# Fitting a helical minibinder to a GyrI-like domain

A methionine on one of the target's helices lies at the heart of this binding site, with aromatic rings and asparagine-bearing loops around it. The target is a GyrI-like domain-containing protein from Bacteroidota, and the binder is a 78-residue miniprotein that met it mainly through its first helix. All structures and binding effects described here were computed, and none was measured in a laboratory.

Target sequence: MIPSIKLIPYKKLVGLSLNMSFADNKTAELWRSFMPRRKEIANAISNDLYSLQVYSENFFSQFNPTTEFTKWALVEVTDFNEVPEGMQMFTLPEGQYAVFNYRGSSAKGAEVMGYILQEWLPQSGYQLDNRPHFEVLGEKYKNNSDESEEEIWIPIR

Starting binder sequence: SVTQFAISVAFQMIFADLSDDPEEKLKPHLKFEEELEEVLAGLSPSQPDDIKLVRMALKIVRKKIKELKAEIEIRRNQ

Structure prediction before any mutation:
Amino acid sequence: MIPSIKLIPYKKLVGLSLNMSFADNKTAELWRSFMPRRKEIANAISNDLYSLQVYSENFFSQFNPTTEFTKWALVEVTDFNEVPEGMQMFTLPEGQYAVFNYRGSSAKGAEVMGYILQEWLPQSGYQLDNRPHFEVLGEKYKNNSDESEEEIWIPIR
Amino acid sequence: SVTQFAISVAFQMIFADLSDDPEEKLKPHLKFEEELEEVLAGLSPSQPDDIKLVRMALKIVRKKIKELKAEIEIRRNQ
């Protein structure tokens, strides 16, 4: 699997977040609260969904599976003038990413994440950058389907 | 290193949780358990921090496996 290397400008996004940990993963809870409200965001740039994680600077160097991080369910917006009640603004900083196109179910994609972190990244000449990690769930994303397609965005420097 | 391995498993668990199908999630978690058990078996008593980290990761993965099996059983009875 060979990624595309992309340098992107900052993005304005709106959605919901939860603090969680690997030991107490609340991903399903986050998406159950967000998806019924997705249509409240009137100025979305596209139907793409962003599944995004924000880690502290020392999260990986001092790894403990109980350490909290923030997970976001987001859509990209044109501006922050019409943020729905109870939703939050998120600005994704500009930067460089390795972008992997994945086809398959999300549950079966675990091996791809293992490959990226254990094989591709160490041999790539890049290092992880302290910026959000995210997946883009576009029109070809299908929940619980081997035909689902999504993008995996890894921040690099 | 043992830390990099634990991080990789943790990322894989997050990615797998994007699915809401417990049967599709179970297989990779069983693989995570097997890999963590192999790593633990190879650690020396002189590596107590590594042993602690792997045991923490195993506890988390085993809890998830139990939850997935219970969810599968519930769905089969519907």

Each design was made from the running best and compared with it, beginning with this starting sequence.

## Along the binder's first helix

The first design changed binder Met13 to Tyr, at a first-helix position with no lasting contact with the target. Predicted affinity fell. The variant could not be placed reliably, and the contacts do not explain the loss.

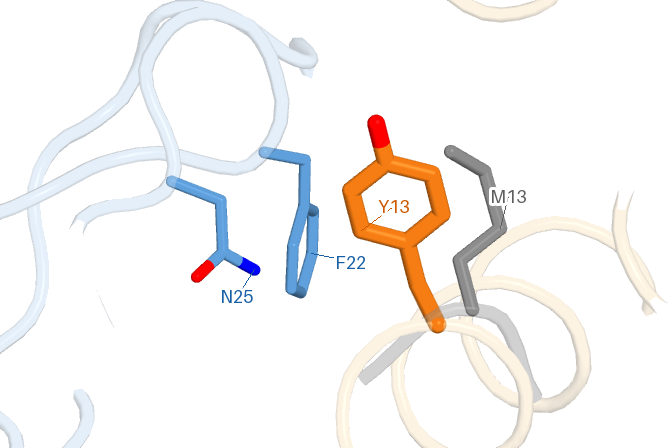
Met13 to Tyr near target Phe22 and Asn25, with the old side chain in gray, the new one in orange and target residues in blue. Here and below, any dashes link polar atoms that lie close in one sampled model; the text follows the consensus of the predictions, so the two can differ.

The next design paired Phe11 to Trp with Glu24 to Lys. Binder Phe11 had nestled among target Tyr55, Phe60, Met113, Leu117 and His133, while Glu24, on the second helix, only grazed target Ala107. The pair was inferior by the score and gave no dependable binding arrangement. Tryptophan may have been too bulky for the pocket, though the charge reversal could also have contributed.

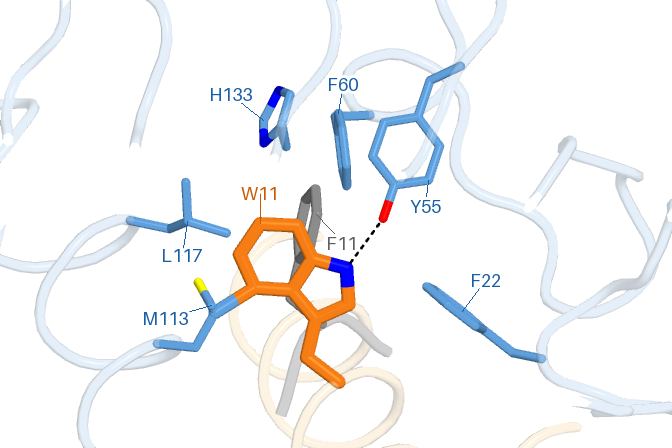
Phe11 to Trp among target Phe22, Tyr55, Phe60, Met113, Leu117 and His133.

Ile14 to Asn came together with Asp21 to Tyr. The binder's isoleucine had rested against target Phe22 and Phe69, and its aspartate, in the loop after the first helix, against target Asn144. The result was a large predicted loss, with the binder's position left uncertain. Asparagine perhaps gave up nonpolar contact without gaining a strong polar partner, but neither mutation was tested alone.

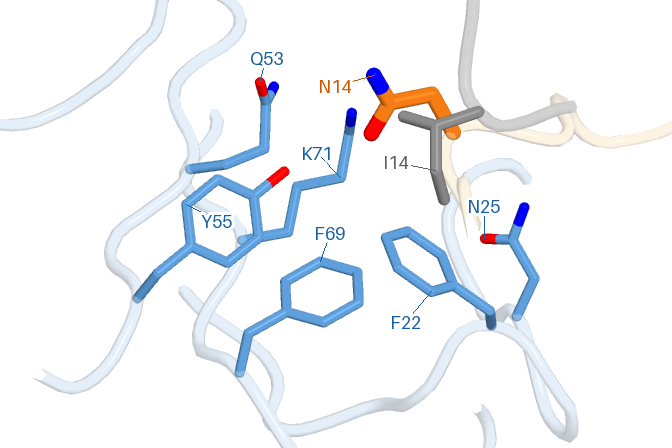
Ile14 to Asn, overlaid on the earlier design's pose, near target Phe22, Asn25, Phe69 and Lys71.

Asp17 to Ser altered a binder residue late in the first helix that just brushed target Asn25. This design was less likely to bind, by the model. There was no trustworthy structure to inspect, but a shorter, uncharged side chain would plausibly have had even more trouble engaging that target loop.

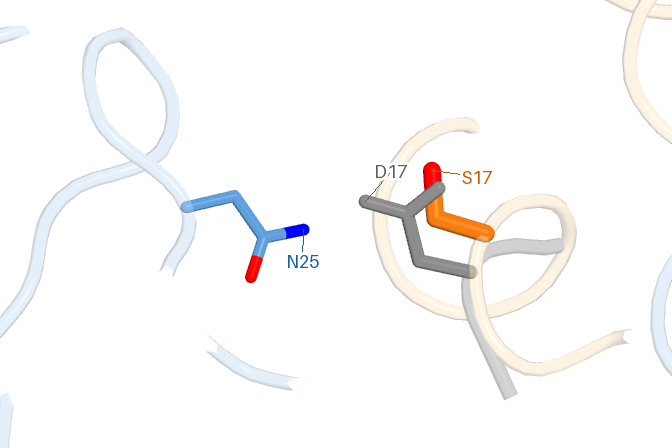
Asp17 to Ser, overlaid on the earlier design's pose, beside target Asn25.

Another design combined Ile7 to Tyr with Phe15 to Ser. Binder Ile7 had leaned on target Phe60 and Phe63, and Phe15 had filled a pocket lined by target Tyr102, Ser106, Gly109, Met113, Glu150 and Ile152. Together the mutations were predicted to destabilize the complex, and no clear placement emerged. Serine probably left the pocket underfilled, while tyrosine may have crowded its aromatic neighbors.

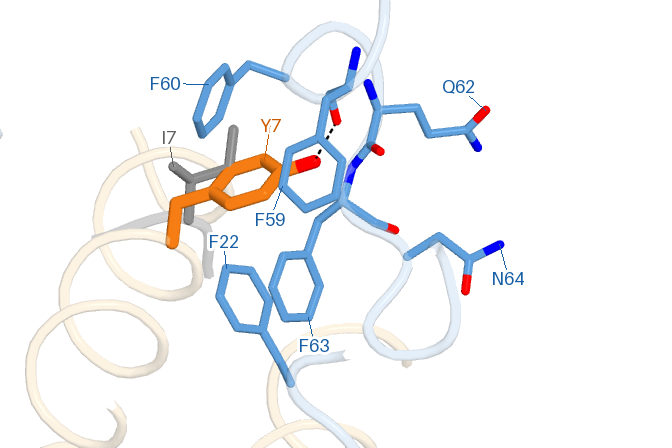
Ile7 to Tyr beside target Phe22, Phe60 and Phe63.

Met13 to Thr returned to the binder methionine that lacked a regular partner on the target. Predicted affinity dropped, and the binding geometry was unresolved. Since both an aromatic and a small branched replacement fared poorly, methionine may have been supporting the binder's own helix, something the interface contacts cannot confirm.

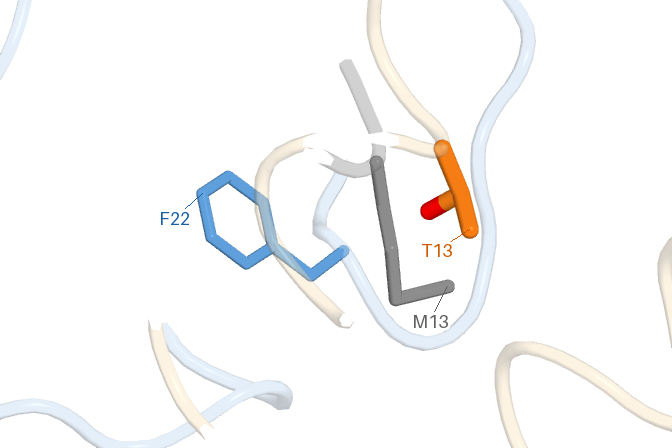
Met13 to Thr near target Phe22.

Ser8 to Arg and Gln12 to Met changed adjacent turns of the first helix. Binder Ser8 had hydrogen-bonded to target Gln118, and Gln12 had lain along target Ala110, Met113 and Gly114. By the score, the combination was inferior. Its contacts could not be assigned with confidence. Binder and target helices ran close together here, so a long arginine may have been hard to accommodate, although the methionine's share is unknown.

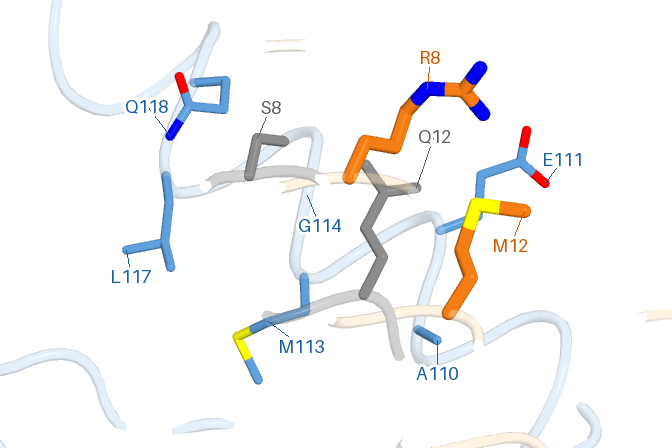
Ser8 to Arg and Gln12 to Met opposite target Ala110, Met113, Gly114 and Gln118.

Ala10 to Pro was tried with Met13 to Lys. The binder's alanine had sat against target Phe22 and Phe63, whereas the methionine had no persistent contact. A predicted loss followed, without a reliable model of the complex. Proline lacks the backbone NH that helical hydrogen bonding needs, making it a natural suspect, but the other replacements of Met13 had been costly by themselves.

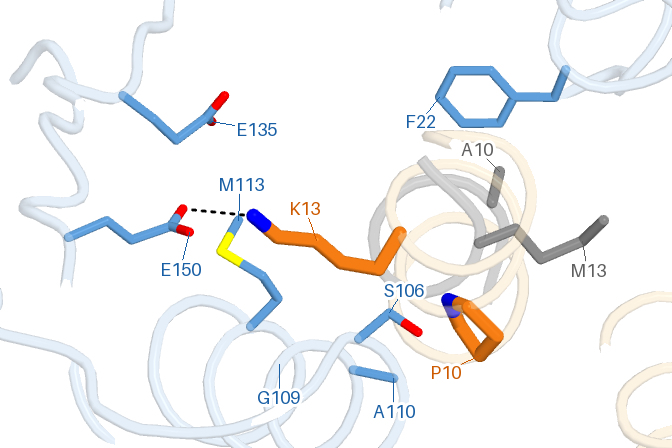
Ala10 to Pro and Met13 to Lys, shown with target residues including Phe22, Ala110 and Met113.

Ile14 to Lys and Lys25 to Glu came next. Binder Ile14 had touched target Phe22 and Phe69, and Lys25, on the second helix, had skimmed target Ala107. The model rated this variant less likely to bind and could not settle on its position. A lysine at position 14 might have been repelled by nearby target Lys71, though the paired mutation clouds that inference. The starting sequence remained the running best.

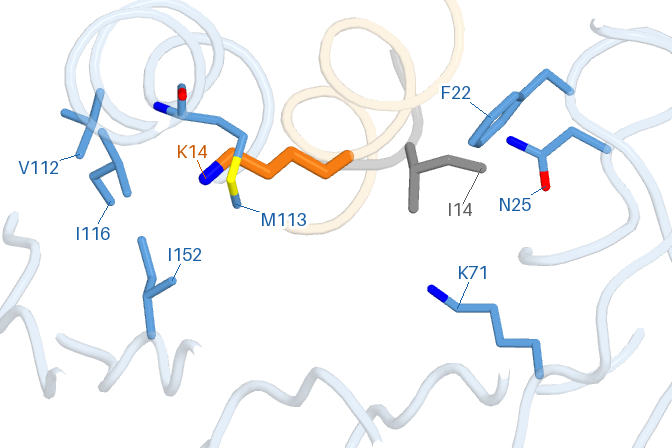
Ile14 to Lys, overlaid on the earlier design's pose, with target residues including Phe22, Asn25 and Lys71.

## The Asn25 edge and the central pockets

Asp17 to Glu added a methylene group to the binder side chain that had only just reached target Asn25. Predicted affinity rose sharply, and this design became the running best. Glu17 lay against both Asn25 and Thr27 of the target, and binder Phe15 picked up a contact with target Glu135.

Because this mutation came alone and preserved the charge, extra reach is a likely explanation, and it fits the loss seen with the shorter serine. Glutamate also tends to favor helices more than aspartate or serine does, which may have helped.

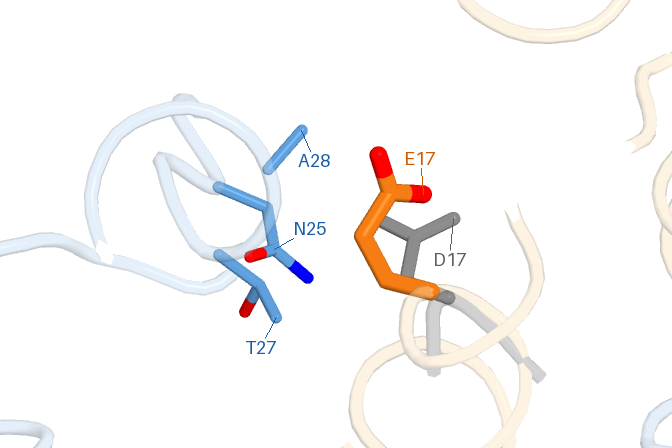
Asp17 to Glu beside target Asn25, Thr27 and Ala28.

With Glu17 in place, the following design introduced Phe11 to Ile and Ala16 to Leu. In the running best, binder Phe11 contacted target Tyr55, Phe60, Leu117 and His133, while Ala16 made only glancing contact with target Ser106 and Ala110. The pair was predicted to stabilize the complex, and both mutations were carried forward.

Ile11 kept target Phe60 and Leu117 but exchanged Tyr55 and His133 for Phe22 and Met113, and Leu16 settled onto Ser106 and Ala110. Elsewhere, binder Phe5, Ser8 and Ile14 gained contacts with target Gln118, Leu117 and Lys71, respectively. Binder Asp21 lost touch with target Asn144, and the salt bridge from binder Lys31 to target Glu111 disappeared. Trimming one side chain and enlarging another may have seated the helix more snugly, but the credit belongs to the pair.

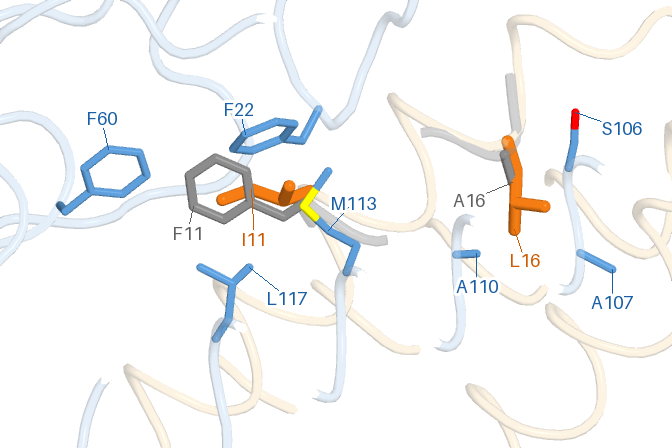
Phe11 to Ile and Ala16 to Leu among target Phe22, Phe60, Ser106, Ala110, Met113 and Leu117.

Phe15 to Met replaced the binder ring that now touched target Tyr102, Ser106, Gly109, Ala110, Met113, Glu135, Glu150 and Ile152. Predicted affinity was essentially unchanged, so Phe15 stayed. Methionine retained only Gly109, Met113 and Ile152. Nearby, binder Leu16 and Glu24 replaced Pro28 against target Ala107, and binder Asp20 lost a hydrogen bond to target Asn143. A flexible nonpolar side chain apparently filled enough of the pocket, even with fewer partners.

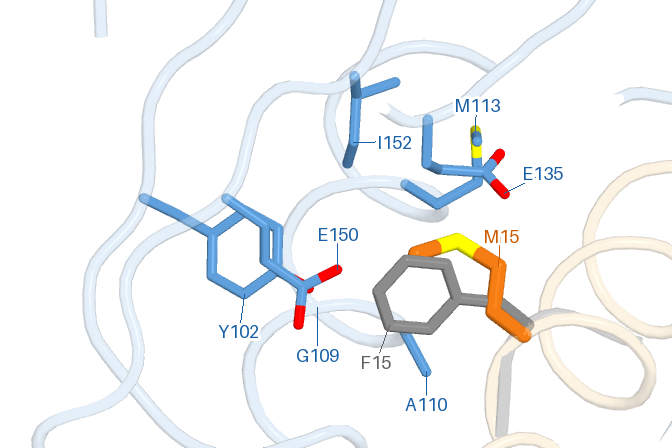
Phe15 to Met among target Tyr102, Gly109, Met113, Glu135, Glu150 and Ile152.

Ala6 to Thr enlarged a residue early in the binder's first helix that lightly touched target Phe63. The design was level with the running best by the score and was not kept. Threonine made the same marginal contact, suggesting that the added atoms found little to do at this edge.

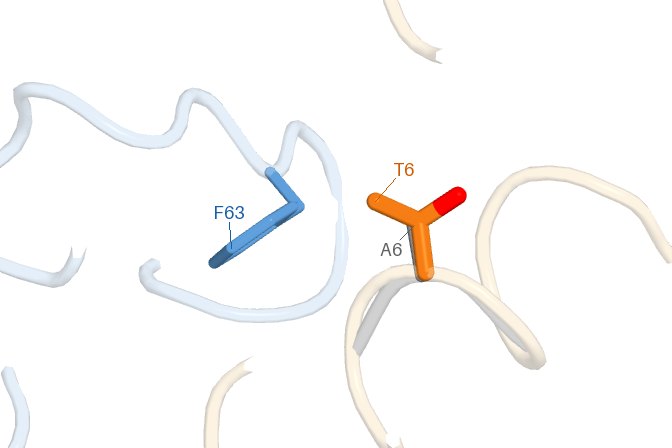
Ala6 to Thr next to target Phe63.

## Around target Lys71 and the Asn144 loop

Ile14 to Asp was combined with Glu24 to Ile. Binder Ile14 had been lying against target Phe22, Asn25, Phe69 and Lys71. Binder Glu24 had by now formed hydrogen bonds to target Ser105 and the backbone of Ser106 and Ala107, and also rested on Ser106. The outcome was a predicted gain, and both mutations entered the running best.

Asp14 stayed against target Phe22, hydrogen-bonded to Asn25 and formed a salt bridge with Lys71. Ile24 traded the hydrogen bonds for close contact with target Ser105, Ala107 and Asn144. Meanwhile binder Phe15 lost target Ala110 and Glu150, and Asp20 lost its bond to target Asn143. Charge pairing with Lys71 could explain why aspartate fared differently from neutral asparagine and positive lysine. However, each came with a second mutation, and aspartate was tested in a different background, so its own contribution is uncertain.

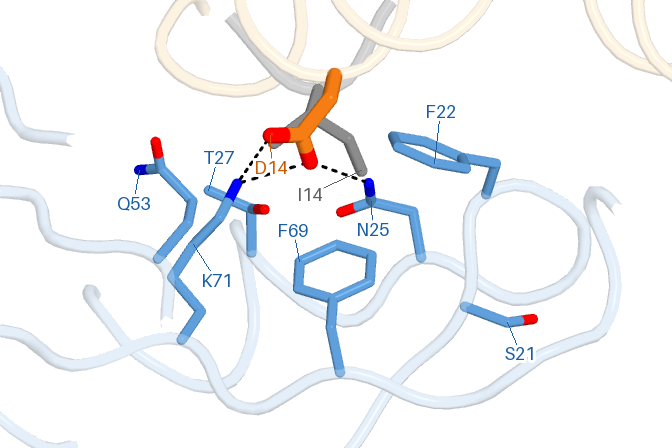
Ile14 to Asp near target Phe22, Asn25, Phe69 and Lys71.

Leu18 to Arg and Asp20 to Leu altered the end of the first helix and the loop beyond it. Binder Leu18 had rested on target Trp31, and Asp20 had hydrogen-bonded to target Asn144. The model found the variant about equally likely to bind, and the running best stood.

Arg18 kept target Trp31, reached Leu137 and made salt bridges with Glu135 and Glu150. Both new residues formed backbone hydrogen bonds with target Asn143, and Leu20 did so with Asn144 as well. The cost of stripping water from charged groups may have offset these additions, since a salt bridge is not automatically a net benefit.

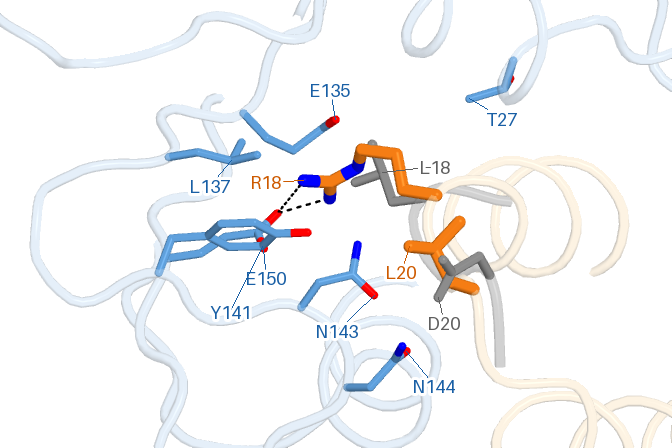
Leu18 to Arg and Asp20 to Leu near target Glu135, Leu137, Asn143, Asn144 and Glu150.

## The target's Phe63 loop and Met113 helix

Asp20 to Ala was paired with Leu53 to Phe. The binder's aspartate had supplied a hydrogen bond to target Asn144, and the leucine, on the third helix, had met target Phe63. There was neither a clear predicted gain nor a loss, and neither mutation was retained. Ala20 hardly reached target Asn143 and Asn144, while Phe53 kept the contact with Phe63. Either both positions were tolerant or opposing effects cancelled out.

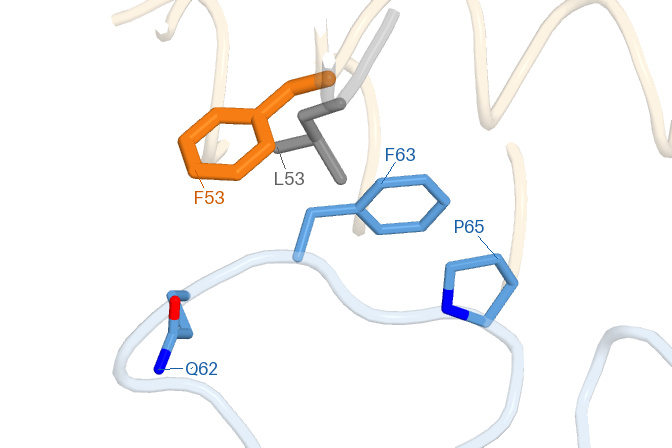
Leu53 to Phe beside target Gln62, Phe63 and Pro65.

Gln12 to Leu changed the binder residue lying across target Ala110, Met113 and Gly114. It proved inferior by the score, so glutamine stayed. Leucine touched the same residues, but contacts shifted elsewhere: although binder Phe15 and Asp21 regained partners, Phe5, Ser8 and Leu18 lost target Gln118, Leu117 and Trp31, respectively. The branched side chain may have nudged the helix enough to loosen both ends.

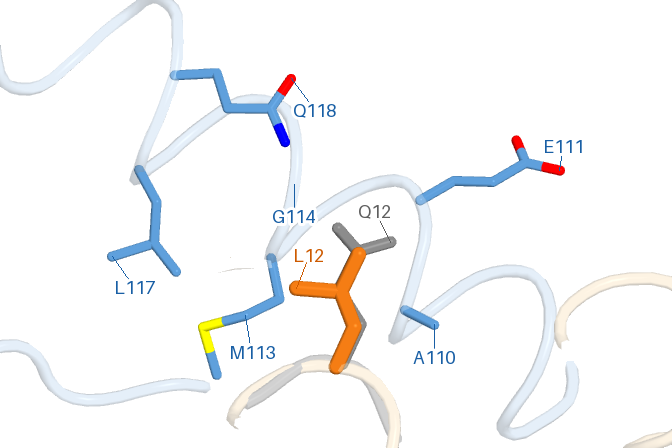
Gln12 to Leu opposite target Ala110, Met113, Gly114, Leu117 and Gln118.

## The whole interface

The best design overall carried Phe11 to Ile, Ile14 to Asp, Ala16 to Leu, Asp17 to Glu and Glu24 to Ile. It was far superior to the start by the score, and its interface was predicted with confidence.

Final binder sequence: SVTQFAISVAIQMDFLELSDDPEIKLKPHLKFEEELEEVLAGLSPSQPDDIKLVRMALKIVRKKIKELKAEIEIRRNQ

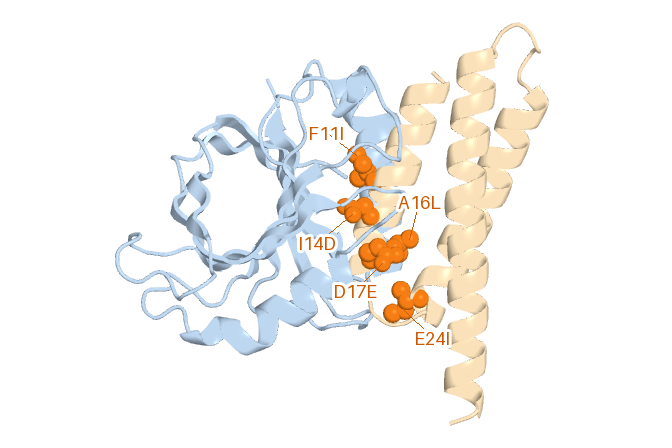
The final complex, with the target in pale blue, the binder in pale orange and side chains that differ from the start as orange spheres.

For this target, the predictions favor a binder helix with a nonpolar face of well-matched sizes. Ile7, Ala10 and Ile11 covered the target's cluster of Phe22, Phe60 and Phe63. Position 15 suited a sizeable hydrophobic residue, Phe or Met, against target Met113 and Ile152, with Leu16 alongside on Ser106 and Ala110. The other helices lent support, through binder Ile24 and Pro28 near target Ala107, and binder Leu53, Met56 and Ile60 at the loop bearing target Phe63 and Pro65.

At the polar edge, the predictions favor acidic side chains of the appropriate length. The clearest evidence is for binder Glu17, reaching target Asn25 and Thr27. Asp14 facing target Lys71 was favored together with Ile24, just as Ile11 was together with Leu16.

The predictions argue against serine at binder position 17, leucine at 12 and the tested replacements of Met13. With less certainty, because the mutations came in pairs, they also disfavor extra bulk at 7, 8 or 11, proline at 10, asparagine or lysine at 14, and a small polar residue at 15.